Side-chain swaps in a nanobody against a LytTR family regulator

The target was a LytTR family two component transcriptional regulator.

Target sequence: MIRIGIVEDDQAAIERLLSHLDRFQRDHGERFHIGAFRDGADVISDYRPDWDVLLLDVQMPRVDGMTAARRIREVDSEVIIVFITSSPHYAVSGYEVDALSYLLKPVAYASFEQEMSRILLRLQRRPRRELLFTATDGAHHRIAVDDIRYVESVRHRVDLYTLDETFSIATTLKAMDAELAEQGFLRCHSGLLVNLRHVTGIDGNDCRIRGGGRLPISRPRKREFYAALAEYVGSRGISA

Starting nanobody, numbered sequentially along the chain: EVQLVESGGGLVQAGGSLRLSCVASGINYITYIRAWYRQPPGNERDWVATIDISSTKYADSVKGRFTVSRDNAKNTLYLQMNSLEPEDTATYYCWDDFREIWGQGTLVTVSS

Modelled complex:
Amino acid sequence: MIRIGIVEDDQAAIERLLSHLDRFQRDHGERFHIGAFRDGADVISDYRPDWDVLLLDVQMPRVDGMTAARRIREVDSEVIIVFITSSPHYAVSGYEVDALSYLLKPVAYASFEQEMSRILLRLQRRPRRELLFTATDGAHHRIAVDDIRYVESVRHRVDLYTLDETFSIATTLKAMDAELAEQGFLRCHSGLLVNLRHVTGIDGNDCRIRGGGRLPISRPRKREFYAALAEYVGSRGISA
Amino acid sequence: EVQLVESGGGLVQAGGSLRLSCVASGINYITYIRAWYRQPPGNERDWVATIDISSTKYADSVKGRFTVSRDNAKNTLYLQMNSLEPEDTATYYCWDDFREIWGQGTLVTVSS
């Protein structure tokens, strides 16, 4: 799920952006995690690269948006920055911080929609899709699909191996394969579904996976797996 | 660190009402998607309600009786629980979807 931060000291401007985001979610079938900072100093205080997009007001009293963007870029080169401004004068400085664009206040929905559509297209090269599930312990989870390393069939459940932890889900590997379809997952074995994003190498009949370990590639799947991995790496190289 | 602190639990008679609060601290921004869960004694956690920008969603078991709301100025999530029944007895947890963190929980006991 895409994580959008608003940085804006004016409550009415925040509410306008929230209204636009809410409309965009409905019109485009999207869901966002949304947060708002009321002060430029707050966004840079203990900044972590938790955001996919920052909608950043330029003119703020204590720490202006340009100063905040420079500080963010010291530790986060990936976050998409869109400036919100009353004056086009600041648009030239946005180049210095690798800002995607700017929007003039008051932000019209048509302009907002156009920029959000560009953002979504750009983020397709860095998919942030989430898997929603109930684990076997009854807890509900949202896991970024990109954080899933692989899925293993274990008797009457699947184990979902992520970058941080493992979850067990009372489902089949076939159902999981269908749910993760077209998201860079491929069966390497009858009991294993691997995220090609996390394949770090091939070693004979095994693939190496990020975070350690080797997953066997069954003989009937070997040709298709190598072809899919080569296509995946090629498309990533073109996108870079 | 980011912490969620639930309060407002207690013992209440069937048919009574309680209002739970969840205060988020250690974050310097407002989040617009949060949820309530509950764990009955000896059972798994169940989803209760979710609030986002413009909508609320409820588990079928609580629709019409429970209302989720928030106060953004205080970074506080509320759960108004009306017409409480013994089966509502549980520890109630606040959940922050964005950071995937739980509160410590507040116990609600509904006596017949």
């Amino acid at each position: 799920m895409i994580r959008i931060g608003i940085v804006e000291d004016d409550q009415a401007a925040i509410e306008r952006l929230l209204s636009h985001l809410d409309r965009f979610q409905r019109d485009h079938g999207e869901r966002f995690h949304i947060g708002a900072f009321r002060d430029g100093a707050d966004v840079i205080s203990d900044y972590r690269p938790d955001w996919d997009v920052l909608l950043l007001d330029v003119q703020m009293p204590r720490v202006d948006g340009m100063t905040a963007a420079r500080r963010i870029r010291e530790v986060d080169s990936e976050v998409i920055i869109v400036f919100i401004t009353s004056s086009p004068h600041y648009a030239v400085s946005g180049y210095e911080v690798d800002a995607l664009s700017y929007l003039l206040k008051p932000v019209a929905y048509a302009s907002f929609e156009q920029e959000m559509s560009r953002i979504l297209l750009r983020l397709q090269r860095r998919p942030r899709r989430e898997l929603l599930f109930t684990a076997t312990d009854g807890a509900h989870h949202r896991i970024a699909v990109d954080d899933i390393r692989y899925v293993e069939s274990v008797r009457h459940r699947v184990d979902l191996y992520t970058l941080d932890e493992t979850f067990s889900i009372a489902t089949t590997l076939k159902a999981m394969d269908a749910e993760l379809a077209e998201q860079g997952f491929l069966r390497c074995h009858s009991g294993l579904l691997v995220n090609l994003r996390h394949v770090t190498g091939i070693d004979g009949n095994d693939c190496r996976i990020r975070g350690g370990g080797r997953l066997p590639i069954s003989r009937p799947r070997k040709r298709e797996f190598y072809a899919a991995l080569a296509e995946y790496v090629g498309s990533r190289g073109i996108s870079a | 660190e980011v912490q969620l602190v639930e309060s407002g639990g207690g013992l209440v008679q069937a048919g009574g009402s309680l209002r739970l609060s969840c205060v988020a601290s250690g974050i310097n921004y407002i989040t617009y998607i949060r949820a309530w869960y509950r764990q009955p004694p000896g059972n798994e956690r169940d989803w209760v309600a979710t609030i986002d920008i413009s909508s609320t969603k409820y588990a079928d078991s609580v629709k019409g009786r429970f209302t989720v709301s928030r106060d953004n100025a205080k970074n506080t999530l509320y759960l108004q629980m009306n017409s409480l029944e013994p089966e509502d007895t549980a520890t109630y947890y606040c959940w922050d979807d964005f950071r995937e963190i739980w509160g410590q929980g507040t116990l609600v006991t509904v006596s017949s």

All structures here were modeled, and every effect on binding is a computed estimate that has not been checked by experiment.

The first mutant combined Y29G in CDR1 with F98Y in CDR3. Nanobody Y29 had rested against target F37 and W51, and F98 against target R3, H33 and W51. The pair was predicted to impair binding severely, so the starting sequence remained the template. No reliable bound pose emerged. Glycine removed an entire ring and tyrosine added a hydroxyl, and either could have disturbed the packing around target W51.

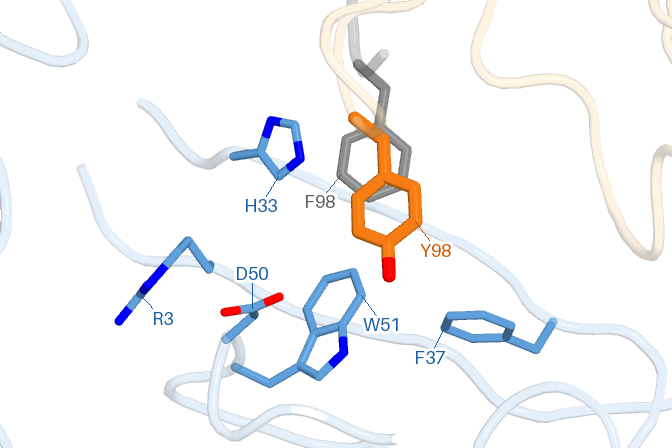
F98Y with target R3, H33, F37, D50 and W51, showing the old side chain in gray, the new one in orange and target residues in blue. Dashes in these pictures mark polar contacts in a single prediction; the text counts only contacts that most of the models share.

Next came I30V in CDR1 and S55T in CDR2. I30 had made a backbone-to-backbone hydrogen bond with target A36, while S55 had no steady partner. Predicted binding was essentially unchanged, and neither swap was kept. V30 retained the bond, as a main-chain interaction often allows, and T55 stayed free, although nanobody Y32 lost its backbone bond to target I34.

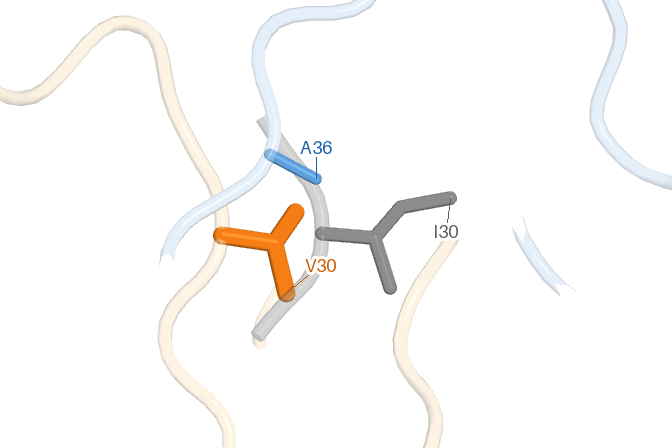
I30V beside target A36.

N28L changed a CDR1 asparagine that lay against target F37 and D42 and hydrogen bonded to the backbone of target D42 and S45. This swap alone was predicted to impair binding greatly and was discarded. The nanobody could no longer be placed with confidence. Leucine is close to asparagine in size but its side chain cannot hydrogen bond, which suggested that the amide mattered.

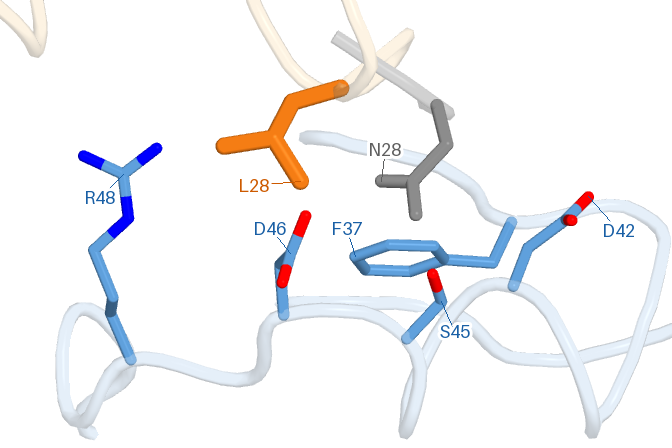
N28L laid onto the template pose, with target F37, D42, S45, D46 and R48.

F98T replaced the CDR3 ring that sat among target R3, H33 and W51. The prediction was for impaired binding, so F98 stayed. The mutant's pose was uncertain, but a small, polar threonine probably could not cover the surface that the phenyl ring had.

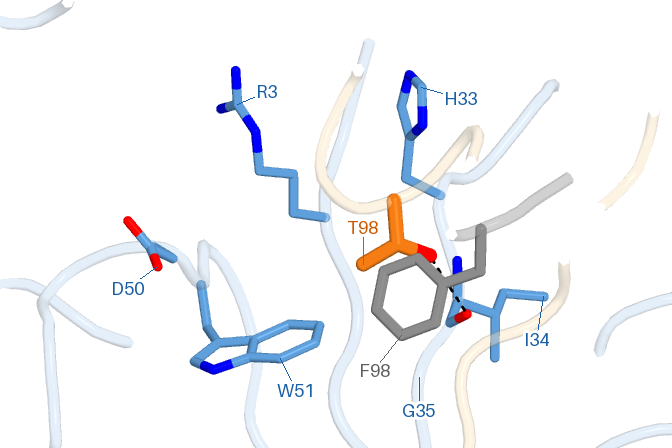
F98T with target R3, H33, I34, G35, D50 and W51.

In CDR2, D52A was paired with I53N. D52 had formed a salt bridge with target R31, and I53 had nestled against target L18, D22 and I34. Modeled binding was badly impaired, and the template stood. No convincing complex formed. Losing the charge or putting a polar amide on a largely hydrophobic patch could each have been responsible.

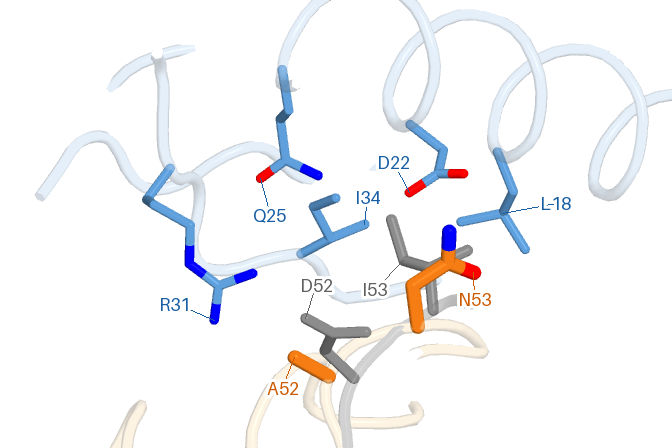
I53N and D52A laid onto the template pose, with target L18, D22, Q25, R31 and I34.

Y29H with F98N revisited the two nanobody rings that shared target W51, with Y29 also touching target F37 and F98 touching target R3 and H33. These swaps were predicted to impair binding sharply and were dropped. There was no dependable pose to inspect. Both replacements were smaller and more polar, plausibly a poor match for this aromatic surface.

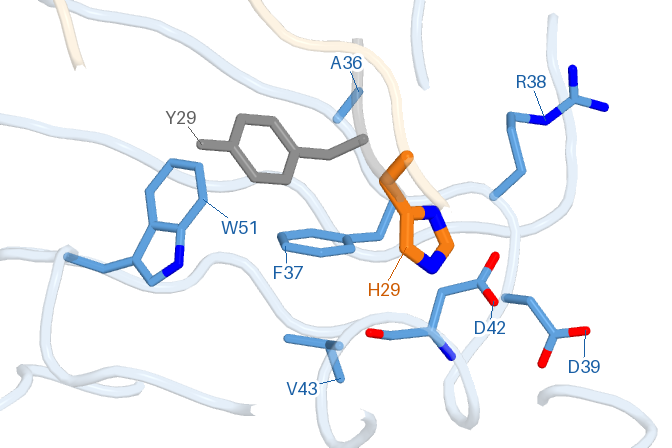
Y29H laid onto the template pose, with target residues including F37, D42 and W51.

Another mutant joined N28S to F98N, altering the amide that bonded to the backbone of target D42 and S45 and the ring that met target R3, H33 and W51. A large impairment of binding was predicted, leaving the template as it was. The model settled on no clear arrangement. Serine may have been too short for those bonds, but the missing ring could also have explained the result.

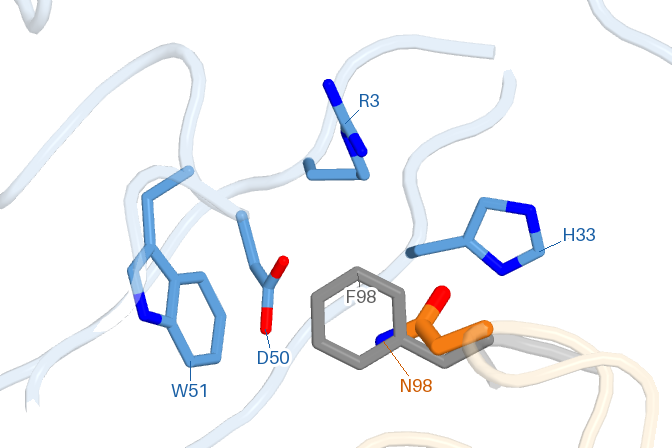
F98N laid onto the template pose, with target R3, H33, D50 and W51.

R99F exchanged a CDR3 arginine that made a salt bridge with target D50 while lying close to the positive charge of target R48. It was predicted to improve binding, and this mutant became the template. F99 had no stable target contact, but its neighbor F98 now reached target I34 as well. Meanwhile, target I34 lost its backbone bond with nanobody Y32 and its packing with I53, and nanobody D52 lost its bridge to target R31. Relief of the repulsion from R48 may have outweighed these losses and that of the D50 bridge, though the contacts did not settle the matter.

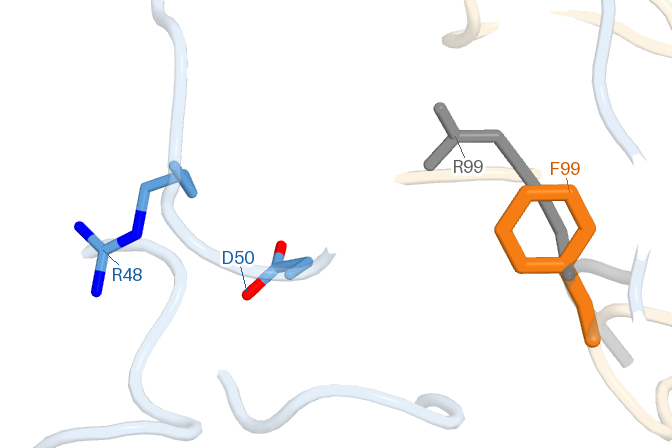
R99F with target R48 and D50.

On that template, I33Y in CDR1 was combined with E100N in CDR3. I33 had only grazed target R31, and E100 had made no lasting contact. Predicted binding improved, so both swaps were carried forward. In a shifted pose, Y33 lay against target R31 and hydrogen bonded to target Q25, while N100 remained unengaged. Nanobody D52 also came near the like charge of target D22. A ring against an arginine is often favorable and may have helped, but its effect could not be separated from removing the charge of E100.

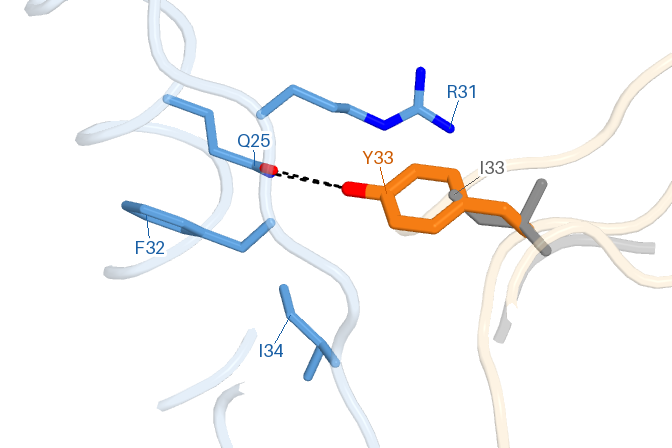
I33Y with target Q25, R31, F32 and I34.

N28R, Y32S and I53T were then made together. N28 had contacted target F37 and D42, bonding to the latter's backbone, Y32 had covered target L18, I34 and A36, and I53 had leaned on target L18 and D22. The combination was predicted to impair binding heavily and was set aside. No trustworthy pose resulted. Two small polar residues probably left target L18 poorly covered, and arginine may have been too long for position 28.

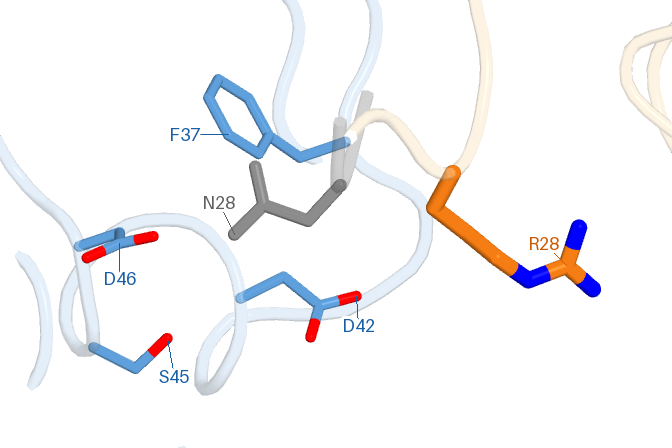
N28R laid onto the template pose, with target F37, D42, S45 and D46.

A mutant confined to CDR1 carried N28Q, I30Q and Y32R. In the template, N28 engaged target F37 and D42, I30 bonded to the backbone of target A36, and Y32 lay over target L18, I34 and A36. Binding was predicted to be strongly impaired, and none of the swaps was retained. The pose moved, leaving Q28 only brushing the target, while Q30 kept the backbone bond. R32 touched target L18 and I34, bonded to the I34 backbone and formed a salt bridge with target D22. Nanobody D52 was no longer near that aspartate, but Y33 lost its hold on target Q25 and R31. The losses at nanobody positions 28 and 33 seemed to outweigh an attractive new salt bridge.

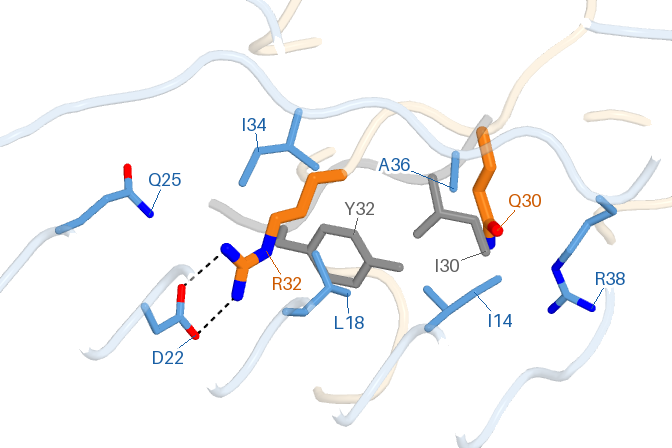
Y32R and I30Q with target residues including L18, D22, I34 and A36.

Y29V, on its own, replaced the CDR1 ring lying against target F37 and W51. It impaired binding in the prediction, so tyrosine was kept. V29 still touched both residues and added target G35 and A36, and nanobody Y32 also picked up G35. The longer list of neighbors did not explain the decline. Perhaps a broad ring simply fitted the two target aromatics better than valine did.

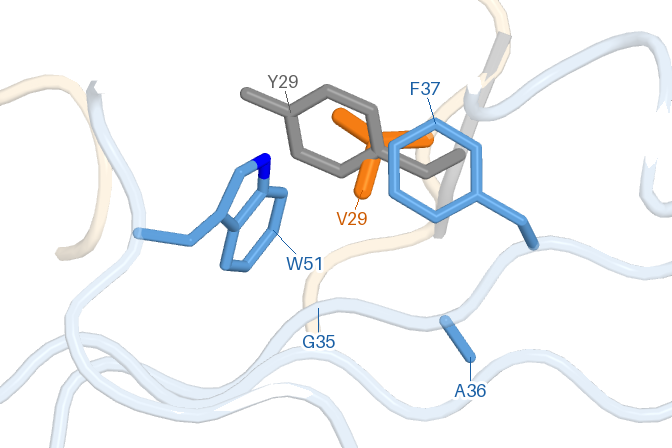
Y29V with target G35, A36, F37 and W51.

I30S, D97Q and N100G spanned CDR1 and CDR3. I30 had supplied the backbone bond to target A36, D97 had a salt bridge with target R31 and a hydrogen bond to target H33, and N100 had no regular partner. The mutant was predicted to impair binding drastically and went no further. Its placement was unresolved. Neutralizing D97 was a plausible cause, although serine and glycine might also have loosened their loops.

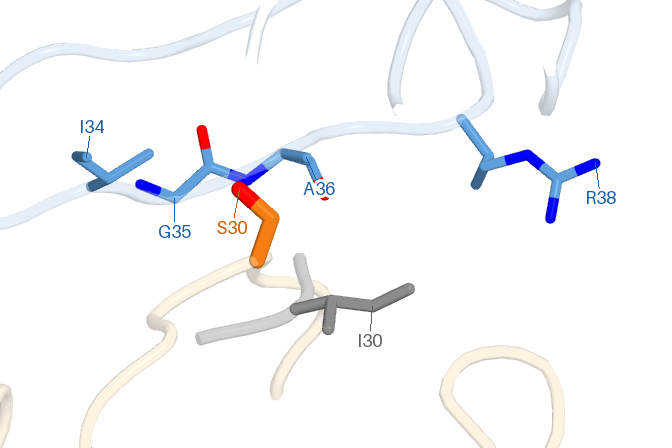
I30S laid onto the template pose, with target I34, G35, A36 and R38.

Back in CDR1, I30V was combined with Y33F and R34K. I30 had bonded to target A36, Y33 had engaged target Q25 and R31, and nanobody R34 had no consistent contact. Together they were predicted to improve binding, and all three entered the template. The pose shifted, with V30 keeping the backbone bond, F33 staying against target R31 without the Q25 bond, and K34 finding no steady partner. The tyrosine hydroxyl therefore looked dispensable here, but the contacts at these positions did not reveal which swap brought the gain.

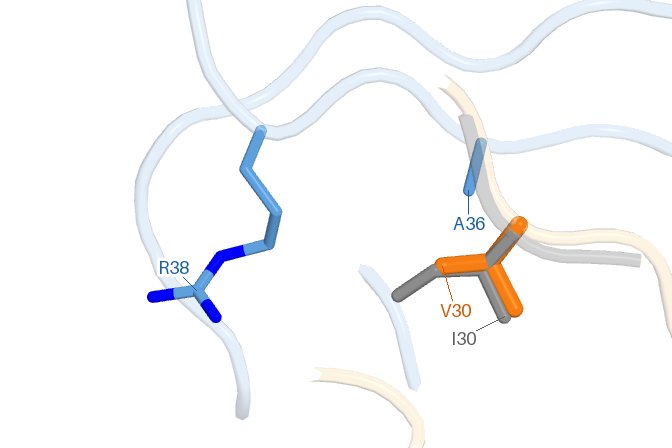
I30V with target A36 and R38.

T31S and D52M changed a CDR1 threonine that lightly touched target I34 and the CDR2 aspartate that, in this template, again formed a salt bridge with target R31. The expected effect was a major impairment of binding, and both were rejected. The complex could not be modeled reliably. Trading the salt bridge for a longer, neutral side chain seemed the likelier problem, though T31S was never tested alone.

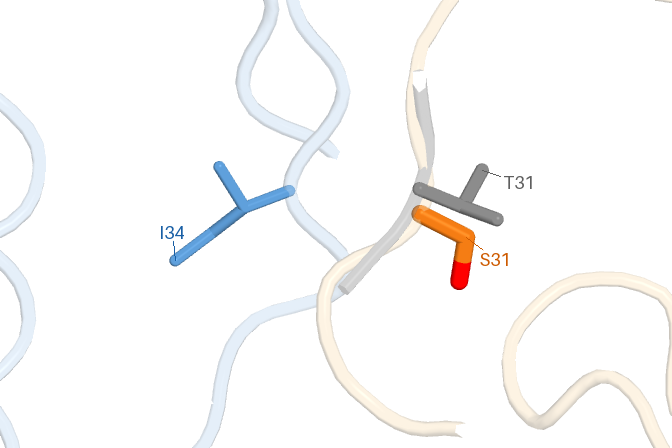
T31S laid onto the template pose, with target I34.

Y29S, Y32F and D97T were tried as a set. Y29 had rested on target F37 and W51, Y32 on target L18, I34 and A36, and D97 had hydrogen bonded to target H33. Predicted binding was severely impaired, so the template was unchanged. No credible pose was found. Losing the ring at position 29 fitted the earlier Y29V result, but the other two swaps may have contributed.

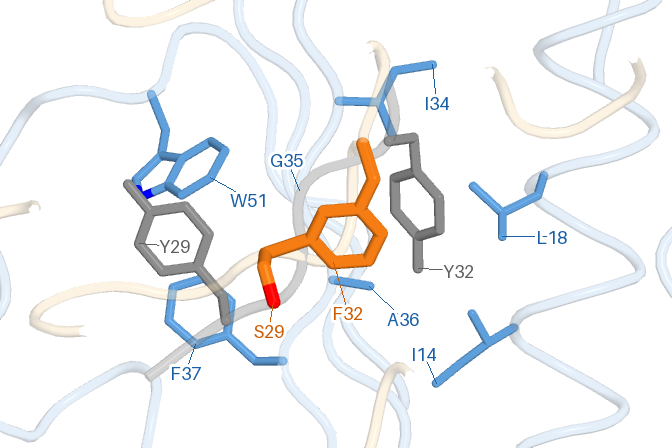
Y32F and Y29S laid onto the template pose, with target residues including L18, I34, F37 and W51.

The best design overall carried I30V, I33F, R34K, R99F and E100N. It was predicted to bind far better than the starting nanobody, with moderate confidence in the modeled interface.

Final sequence: EVQLVESGGGLVQAGGSLRLSCVASGINYVTYFKAWYRQPPGNERDWVATIDISSTKYADSVKGRFTVSRDNAKNTLYLQMNSLEPEDTATYYCWDDFFNIWGQGTLVTVSS

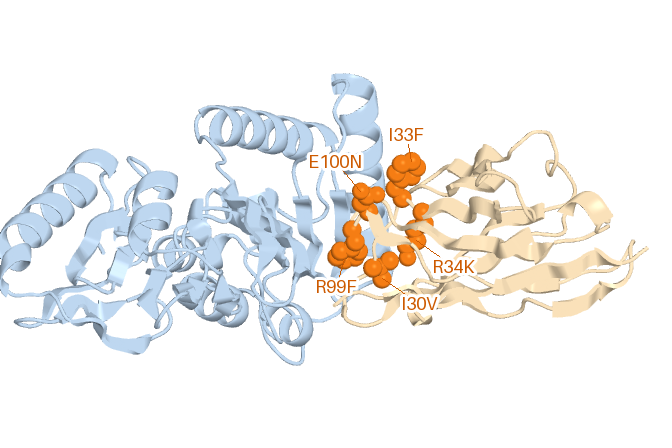
The final complex, with the target in pale blue, the nanobody in pale orange and side chains that differ from the start as orange spheres.

The predictions favored a binder that covered the target's strand residues H33 to F37 and their surroundings with aromatic and hydrophobic side chains. Nanobody Y29 lay on target F37 and W51, and F98 on target R3, H33, I34 and W51, with a backbone hydrogen bond to R3. Single swaps supported keeping both rings, as well as the short amide of N28, which bonded to the backbone of target D42. Nanobody Y32 and I53 supplied bulk over target L18, although they were only ever changed alongside other residues.

Around that core, the favored design met target R31 with a ring at nanobody position 33 and a negative charge at 52. Small polar side chains provided hydrogen bonds, from S54 to target D22 and from D97 to target H33. Position 30 held target A36 through its backbone and accepted isoleucine or valine, while position 99 did better with neutral phenylalanine than with an arginine near target R48. The predictions argued against shrinking the rings at 29 and 98 or replacing N28 and, less directly, against neutralizing D52 or D97 or putting small polar or charged side chains over target L18.